# Fitting a helical minibinder to a CarD-like protein

The binder covers a largely helical surface of a bacterial CarD-like/TRCF RNAP-interacting domain-containing protein. Leucines, isoleucines and a loop tryptophan give this patch a hydrophobic character, with charged and polar side chains alongside. The 65-residue minibinder meets it with its second and third helices. All structures and binding effects discussed here are inferred by computation, and none has been measured.

Target sequence: MRVTKDAMVALGYGKYFRADHIVGLVPIEEGRGPGQRTYVYVEGHGAPVVASRSESAILRDMVETPREITRAREQHHLLADILDSVKNLDPTLRSIIRSQGQWDLTRLEEQIMDLLEEVES

Starting binder: DELIELIREDREEAKKSPDGLEEFGSKMISLVVELIREIKDPVELLRNLKIIFESLVEFQREMNQ

Predicted starting complex, target first:
């Protein structure tokens, strides 16, 4: 299970915190209202923050879903495959693509390479 | 799929023309432009683009043999 690095997580009550700064979730066992509530421990905070959401709901928002992980991996693989194909196109096809599609494949290659390097684990 | 069959038909037709490489290239670019306008899901768009670019590479190899 991976915590989303750049996502803000809504705690309820108008409170938002970075997913990767939440270090603990403890359900509030006592009734503080009709719904489940959570003590949220945040990095650098001495006291927990009260959330109007359950710990499982907050956790679900903190982690990437299996679908999102699968899609990101598929995007990466698709971009790599496209890059390989574009690099292997002859000058004649590259010229046709530029003239009729207004696509500069050299720039496209550079953009894809930048994206693939950015997703280094 | 319908995309793969369309591409296959265009490849076979282009093989019969002396300008086949340019014809296939032009048809594939027209298809890319159409798909960019019609497909909203980025992953689905990339899947289709992959097929098209791989088909272009395969066709140019066939024309060189």
């Amino acid at each position: 299970m991976r915590v989303t690095k750049d996502a803000m997580v809504a705690l309820g009550y108008g409170k938002y915190f970075r997913a990767d700064h939440i270090v603990g979730l403890v359900p509030i066992e006592e009734g503080r209202g009709p719904g489940q509530r959570t003590y949220v421990y945040v990095e650098g905070h001495g006291a927990p923050v009260v959330a109007s959401r359950s710990e499982s709901a907050i956790l679900r928002d903190m982690v990437e879903t299996p679908r999102e992980i699968t899609r990101a991996r598929e995007q990466h693989h698709l971009l790599a495959d496209i890059l390989d194909s574009v690099k292997n196109l002859d000058p004649t096809l590259r010229s046709i693509i530029r003239s009729q599609g207004q696509w500069d494949l050299t720039r496209l290659e550079e953009q894809i390479m930048d994206l693939l390097e950015e997703v280094e684990s | 799929d319908e995309l793969i069959e369309l591409i296959r038909e265009d490849r076979e037709e282009a093989k019969k023309s002396p300008d086949g490489l340019e014809e296939f290239g032009s048809k594939m670019i027209s298809l890319v432009v159409e798909l960019i306008r019609e497909i909203k899901d980025p992953v689905e768009l990339l899947r289709n683009l992959k097929i098209i670019f791989e088909s272009l590479v395969e066709f140019q190899r066939e024309m060189n043999q």

Each candidate is built from, and compared with, the working design, meaning the best design up to that point.

## 1. G20P/E34R

If the binder is given G20P/E34R, it is predicted to bind about as well as before. Neither helix 2 position touches the target consistently, with the old side chain or the new, which probably explains the indifference. The starting sequence remains the working design.

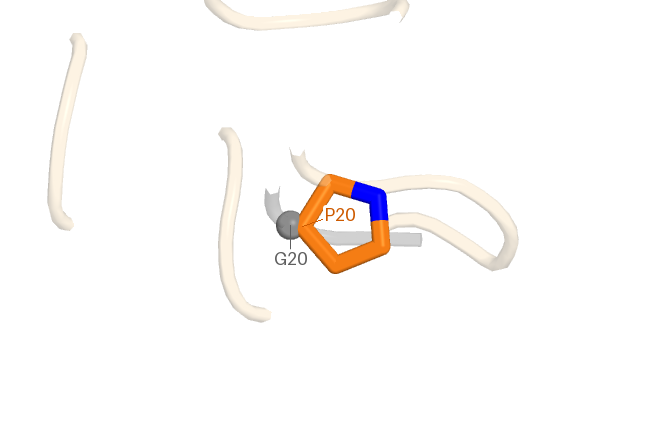
G20P, with no target residue near enough to draw; close-ups show old side chains in gray, new ones in orange and target residues in blue. Here and below, any dashes link polar atoms that lie close in one sampled model; the description keeps to bonds found in a majority of the models.

## 2. S26V/V32A

Predicted engagement of the target by the S26V/V32A variant intensifies. On helix 2, Val26 trades serine's hydrogen bond to target Gln100 for packing against that residue. Ala32 still meets target Trp103, and binder Ile29 now reaches the ring too. The smaller alanine may let the helix settle closer, although neither substitution is tested alone. Both enter the working design.

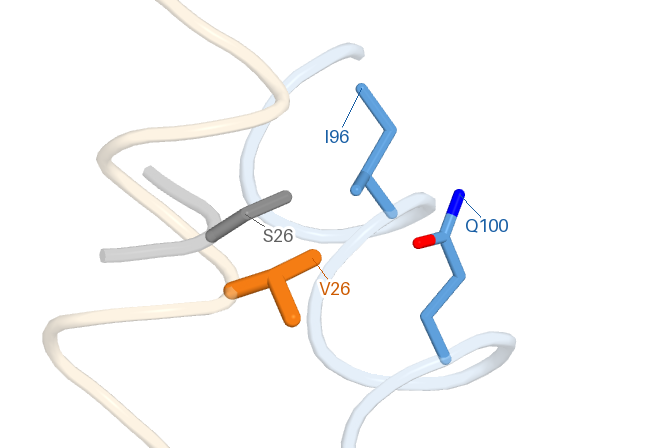
S26V beside target Ile96 and Gln100.

## 3. A32V/L49W

Once A32V/L49W is made, the modelled interaction is severely undermined. Leu49 on helix 3 only grazes target Ile82, whereas Trp49 lies against target Trp103, as does Val32. Binder Ile36 loses that ring, and binder Leu21 loses target Leu93. Extra bulk around the target's tryptophan may be pushing the binder out of position. The pair is dropped.

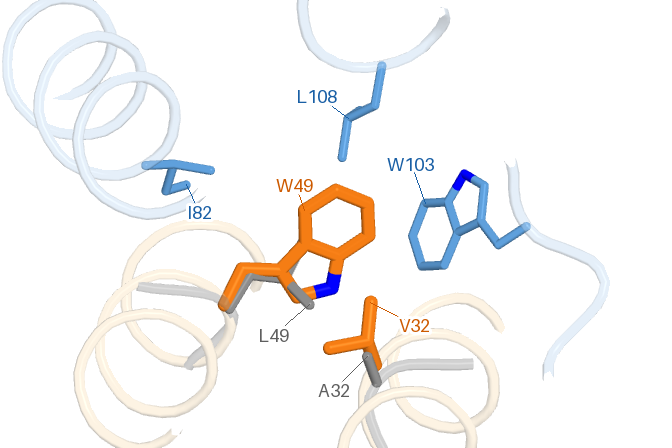
L49W and A32V with target Ile82, Trp103 and Leu108.

## 4. I29Y/E54H

With I29Y/E54H, the binder is expected to bind far worse. Tyr29 gains a hydrogen bond to the backbone of target Gly101 and keeps Trp103, but gives up isoleucine's contact with target Ile97. On helix 3, His54 removes a negative charge near target Asp81 and merely brushes Ser85. Relieving repulsion should ordinarily help, so the bulky tyrosine is the likelier culprit. Neither is kept.

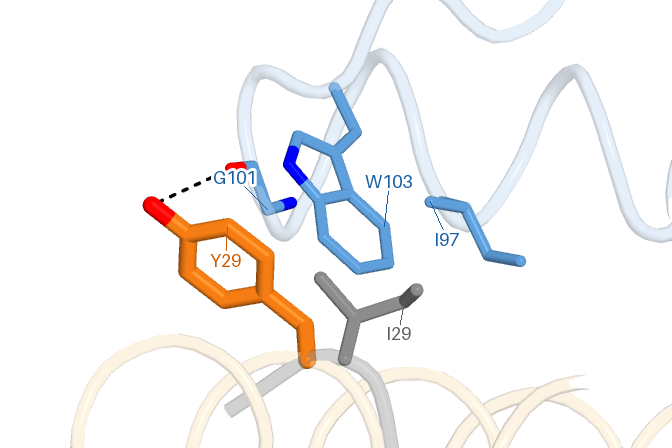
I29Y among target Ile97, Gly101 and Trp103.

## 5. G25M/V43Q/Q60W/N64H

Computed engagement by the G25M/V43Q/Q60W/N64H variant wanes sharply, and no reliable complex emerges. In the working design, Gly25 lies close to target Leu93 and Ile97, Val43 rests on target Arg71, Glu74 and Gln75, and Gln60 and Asn64 hydrogen-bond to the target loop around Asp90. Larger residues at 25 and 60 could crowd these spots, but the cause cannot be isolated. The set is discarded.

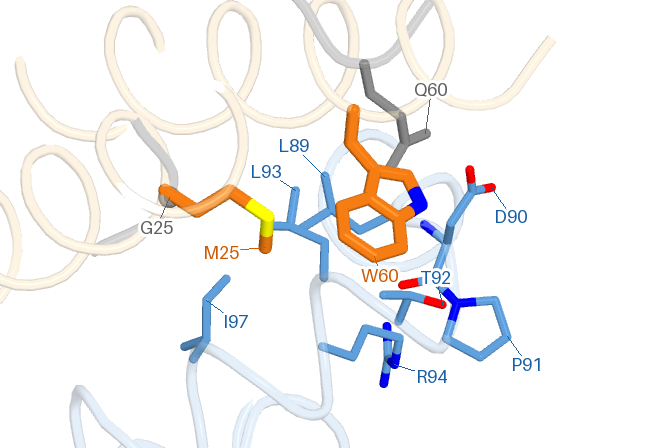
Q60W and G25M laid onto the earlier pose, near target residues including Asp90, Leu93 and Ile97.

## 6. L49Q/K50S

Making L49Q/K50S greatly weakens the predicted interaction, leaving the binder's placement uncertain. Lys50 on helix 3 normally forms a salt bridge with target Asp81 while lying along Leu78 and Ile82. Serine has neither the charge nor the reach for that job, and a polar residue at 49 might also disturb the binder's own packing. The working design stands.

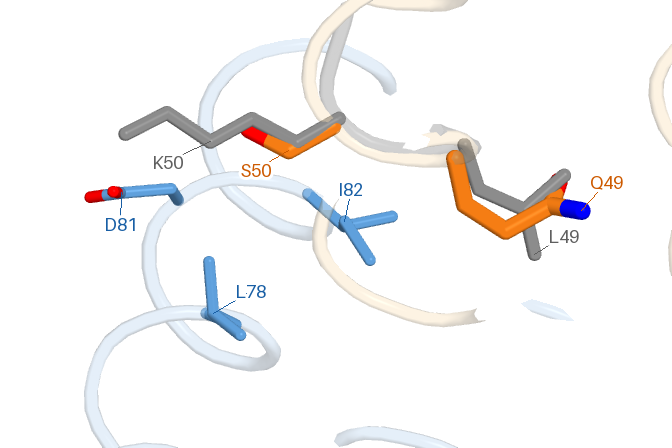
K50S and L49Q facing target Leu78, Asp81 and Ile82.

## 7. G20P/I29T/V33K/V43I

Given G20P/I29T/V33K/V43I, the binder is predicted to bind better. Where Val33 has no lasting contact, Lys33 reaches target Trp103 and hydrogen-bonds to the Gly101 backbone, a natural role for a long carbon chain tipped with an amine. Thr29 retains target Ile97 and Trp103 and adds Gly101. Ile43 covers target Arg71, Glu74 and Gln75 just as valine does, while Pro20 stays off the interface.

Lys33 is an attractive explanation, but the credit belongs to the group, and all four are carried forward.

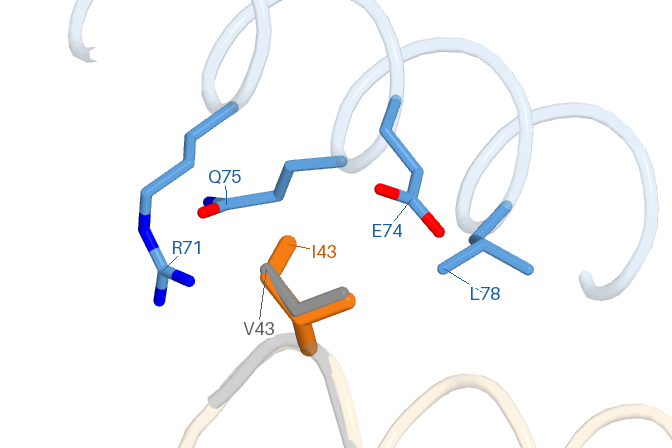
V43I with target Arg71, Glu74, Gln75 and Leu78.

## 8. A32V/P42Q/F53M/N64S

Modelled engagement by the A32V/P42Q/F53M/N64S variant falls steeply, with no trustworthy arrangement to inspect. Beforehand, Phe53 on helix 3 sits among target Ile82, Val86, Leu89, Trp103, Leu105 and Leu108. Binder Ala32 meets target Trp103, Pro42 skims Gln75, and Asn64 hydrogen-bonds to Asp90. Reshaping the hydrophobic center while altering its edges may be too much together. Nothing is retained.

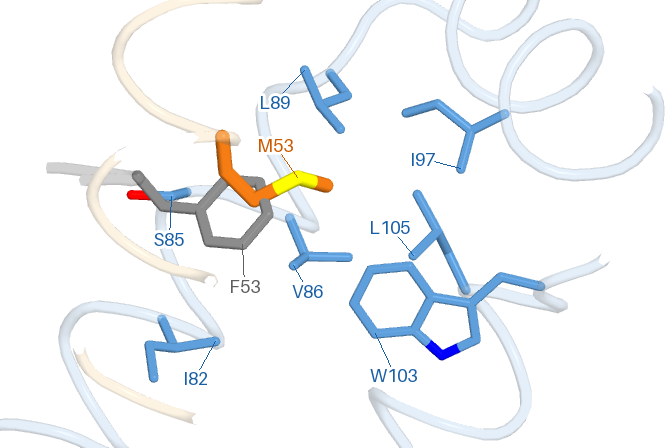
F53M amid target residues including Ile82, Val86, Leu89 and Trp103.

## 9. P42Y/V57Q

Once P42Y/V57Q is made, the computed interaction is badly undermined, and the binder cannot be placed with confidence. Its Val57 normally nestles against target Ser85, Asn88 and Leu89, where a longer, polar glutamine may fit poorly. Binder Pro42 hardly reaches target Gln75 but could help define the start of helix 3. Both original residues stay.

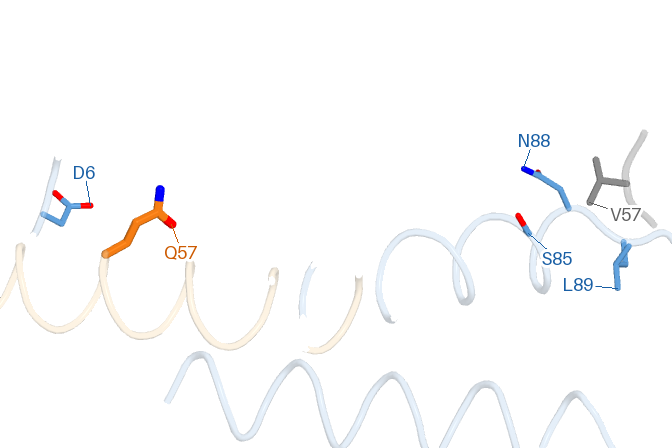
V57Q overlaid on the earlier pose, with target Asp6, Ser85, Asn88 and Leu89.

## 10. L46I/Q60Y

A binder carrying L46I/Q60Y is expected to bind much worse, and its new contacts cannot be read reliably. Leu46 on helix 3 ordinarily fits among target Gln75, Leu78, Leu79 and Ile82, and isoleucine's earlier branching may spoil that fit. Tyrosine is also unlikely to reproduce the hydrogen bonds from binder Gln60 to the backbone of target Asn88 and Asp90. The candidate is set aside.

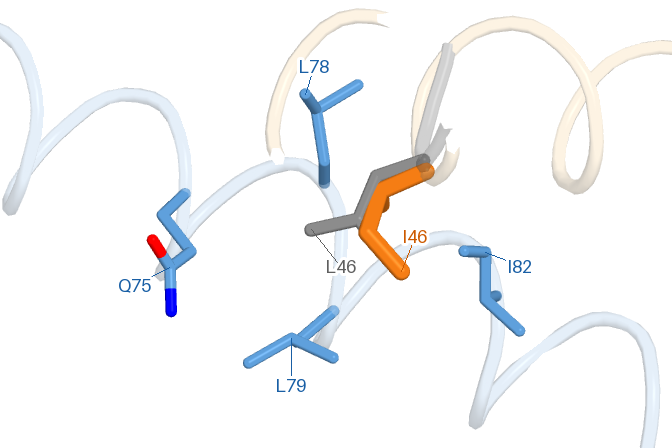
L46I placed on the earlier pose among target Gln75, Leu78, Leu79 and Ile82.

## 11. L46E/R47M

Predicted engagement by the L46E/R47M variant drops heavily, without a convincing binding geometry. Glu46 would bring a charge into leucine's mostly hydrophobic site. Met47 might still lean on target Leu78, but it cannot replace arginine's salt bridge to target Glu74. Either loss could matter, and neither substitution is adopted.

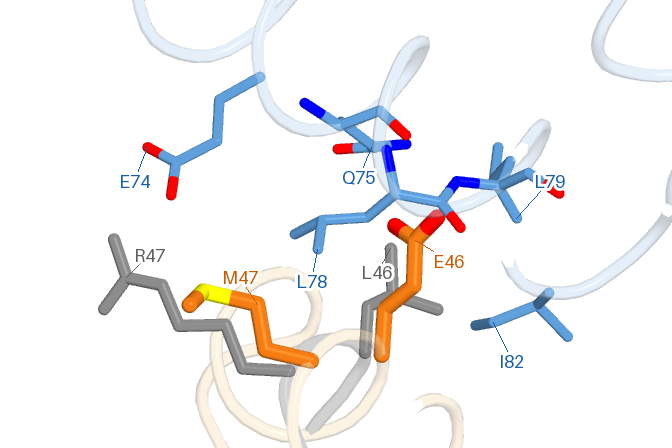
L46E and R47M on the earlier pose, with target Glu74, Gln75, Leu78, Leu79 and Ile82.

## 12. T29W/K50H

After T29W/K50H, the modelled interaction is far weaker and the complex is poorly defined. Tryptophan is probably too large for the space binder Thr29 occupies by target Ile97, Gly101 and Trp103, echoing the tyrosine candidate. His50, shorter than lysine and mostly neutral, would also be a poor partner for target Asp81. The working design is unchanged.

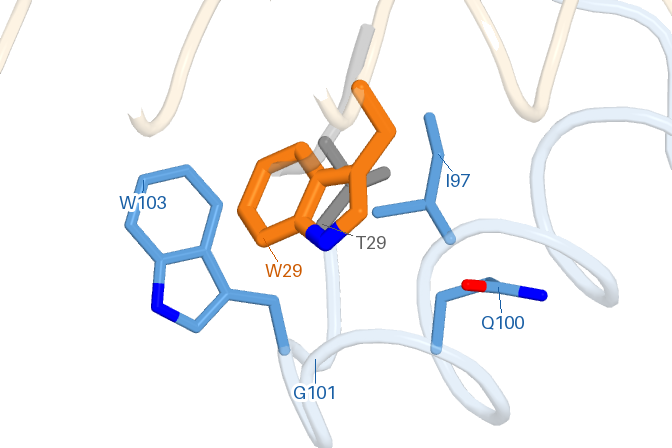
T29W next to target Ile97, Gln100, Gly101 and Trp103.

## 13. V26L/F53T

If the binder is given V26L/F53T, it is predicted to bind much the same. Thr53 gives up phenylalanine's extensive packing and only skims target Ile82, Ser85 and Val86. Leu26 keeps target Gln100 and adds Ile96, while binder Leu56 shifts from target Leu93 to Leu89.

Gains elsewhere may offset the missing ring, but the contacts do not really explain such tolerance. The working design keeps Val26 and Phe53.

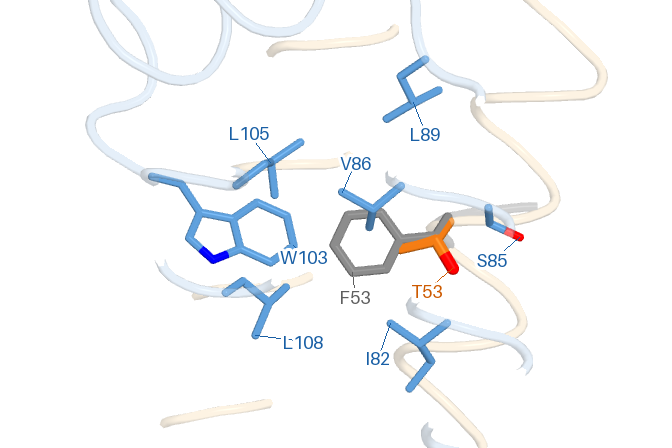
F53T with surrounding target residues including Ile82, Ser85, Val86 and Trp103.

## 14. V26S/I43S/L49S/L56E

Computed engagement by the V26S/I43S/L49S/L56E variant fades drastically, and no dependable pose remains. The replaced side chains are all hydrophobic: Val26 lies on target Gln100, Ile43 by target Arg71, Leu49 near target Ile82, and Leu56 on target Leu93. Making them polar probably strips packing from both helices and may destabilize the fold. None goes forward.

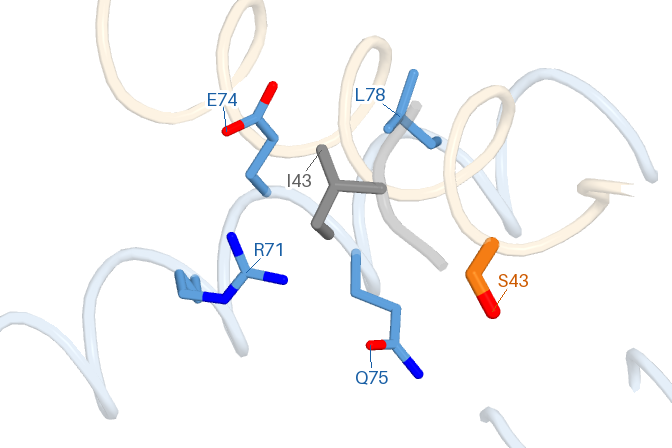
I43S superimposed on the earlier pose, with target Arg71, Glu74, Gln75 and Leu78.

## 15. E22K/V26I/T29G/L35V

Once E22K/V26I/T29G/L35V is made, the predicted interaction suffers greatly. Lys22 and Ile26 preserve their positions' contacts with target Ile96 and Gln100, respectively, and position 35 remains off the interface. Gly29, however, loses threonine's hold on target Ile97, Gly101 and Trp103. Since glycine also tends to loosen helices, it is the leading suspect. The set is dropped.

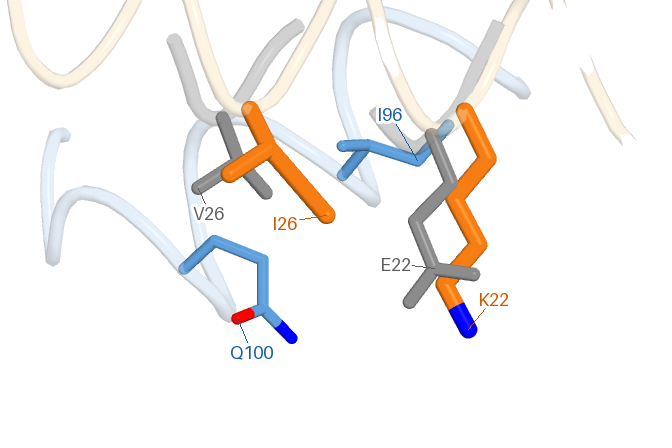
V26I and E22K beside target Ile96 and Gln100.

## 16. K33Q/L46K

With K33Q/L46K, the binder is expected to bind far less well, and its position is unresolved. Lys46 would put a charge against target Leu78, Leu79 and Ile82, which seem no more hospitable to it than to glutamate. Gln33 may also fail to reproduce lysine's contacts with target Gly101 and Trp103. Neither is kept.

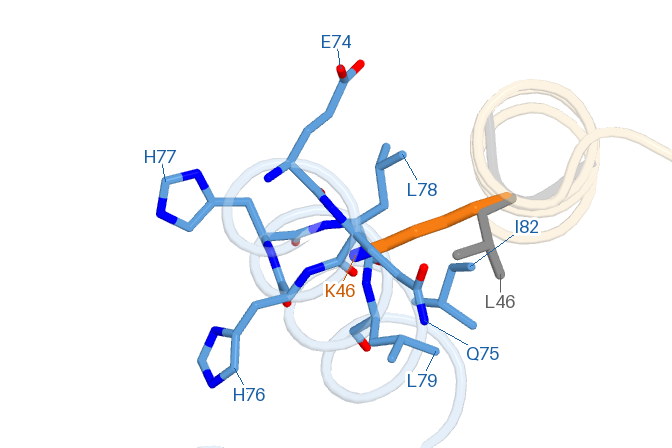
L46K laid onto the earlier pose, near target residues including Gln75, Leu78, Leu79 and Ile82.

## 17. D1S/E22K

Modelled engagement by the D1S/E22K variant strengthens. On helix 2, Lys22 retains glutamate's contact with target Ile96 and extends to Gln100, while position 1 has no stable contact either way. The added packing may help, as may the binder's less negative charge. Lys22 also appears in candidate 15, where its companions presumably mask any benefit. Both substitutions join the working design.

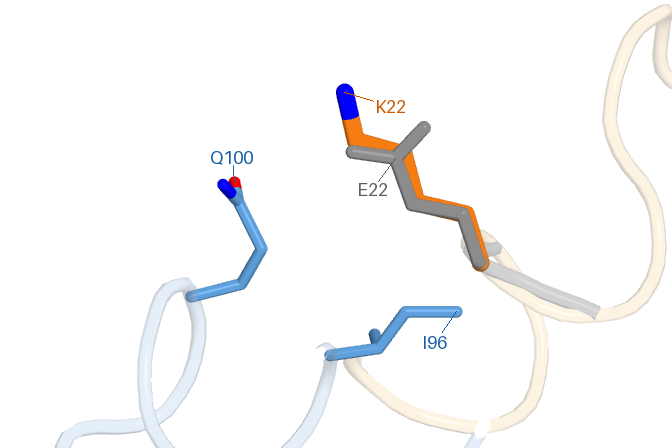
E22K with target Ile96 and Gln100.

## 18. K33T/R47Y/Q60V/R61L

Making K33T/R47Y/Q60V/R61L strongly undermines the computed interaction. Thr33 loses the hydrogen bond to target Gly101 and scarcely reaches Trp103. Tyr47 keeps target Leu78 but forfeits the Glu74 salt bridge. Val60 touches target Asp90 and Leu93 without glutamine's hydrogen bonds to the backbone. Leu61 creates new contacts with target Pro34 and Ser52, apparently too little to repay the polar losses. The candidate is rejected.

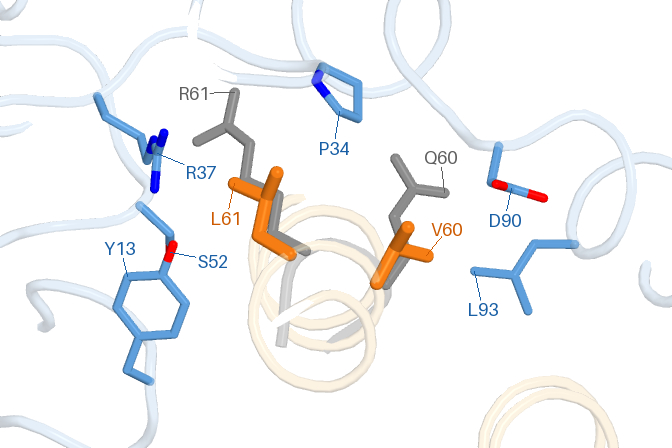
Q60V and R61L, with the old binder laid onto the new pose, near target residues including Pro34, Ser52, Asp90 and Leu93.

## What this target wants from a binder

The best design is candidate 17, which carries D1S/G20P/E22K/S26V/I29T/V32A/V33K/V43I. It is predicted to bind far better than the start, with a confidently modelled interface.

Final binder: SELIELIREDREEAKKSPDPLKEFGVKMTSLAKELIREIKDPIELLRNLKIIFESLVEFQREMNQ

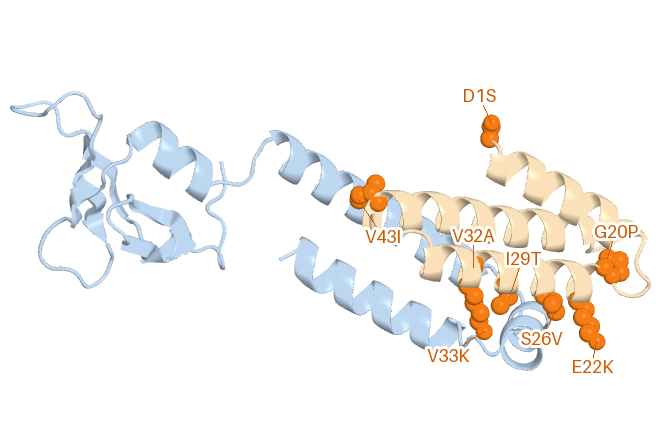
The final complex, with the target pale blue, the binder pale orange and side chains that differ from the start as orange spheres.

Along binder helix 3, the predictions favor aliphatic packing from Ile43, Leu46, Leu56 and Val57, with Leu46 seated by target Leu78, Leu79 and Ile82. Binder Asp41, Arg47 and Lys50 supply opposite charges for target Arg71, Glu74 and Asp81, and the amides of Gln60 and Asn64 hydrogen-bond to the target's Asp90 loop. Binder Phe53 fills the hydrophobic center, although threonine is tolerated there alongside Leu26.

On helix 2, they favor compact Thr29 and Ala32 against target Trp103, a long Lys33 reaching the target's Gly101 backbone, and Lys22 and Val26 covering target Gln100.

Because substitutions come in groups, the warnings for single positions remain inferences. The predictions argue against aromatics or glycine at binder position 29, crowding target Trp103, placing a charge at binder position 46, and giving up the salt bridges or the hydrogen bonds to the target's backbone.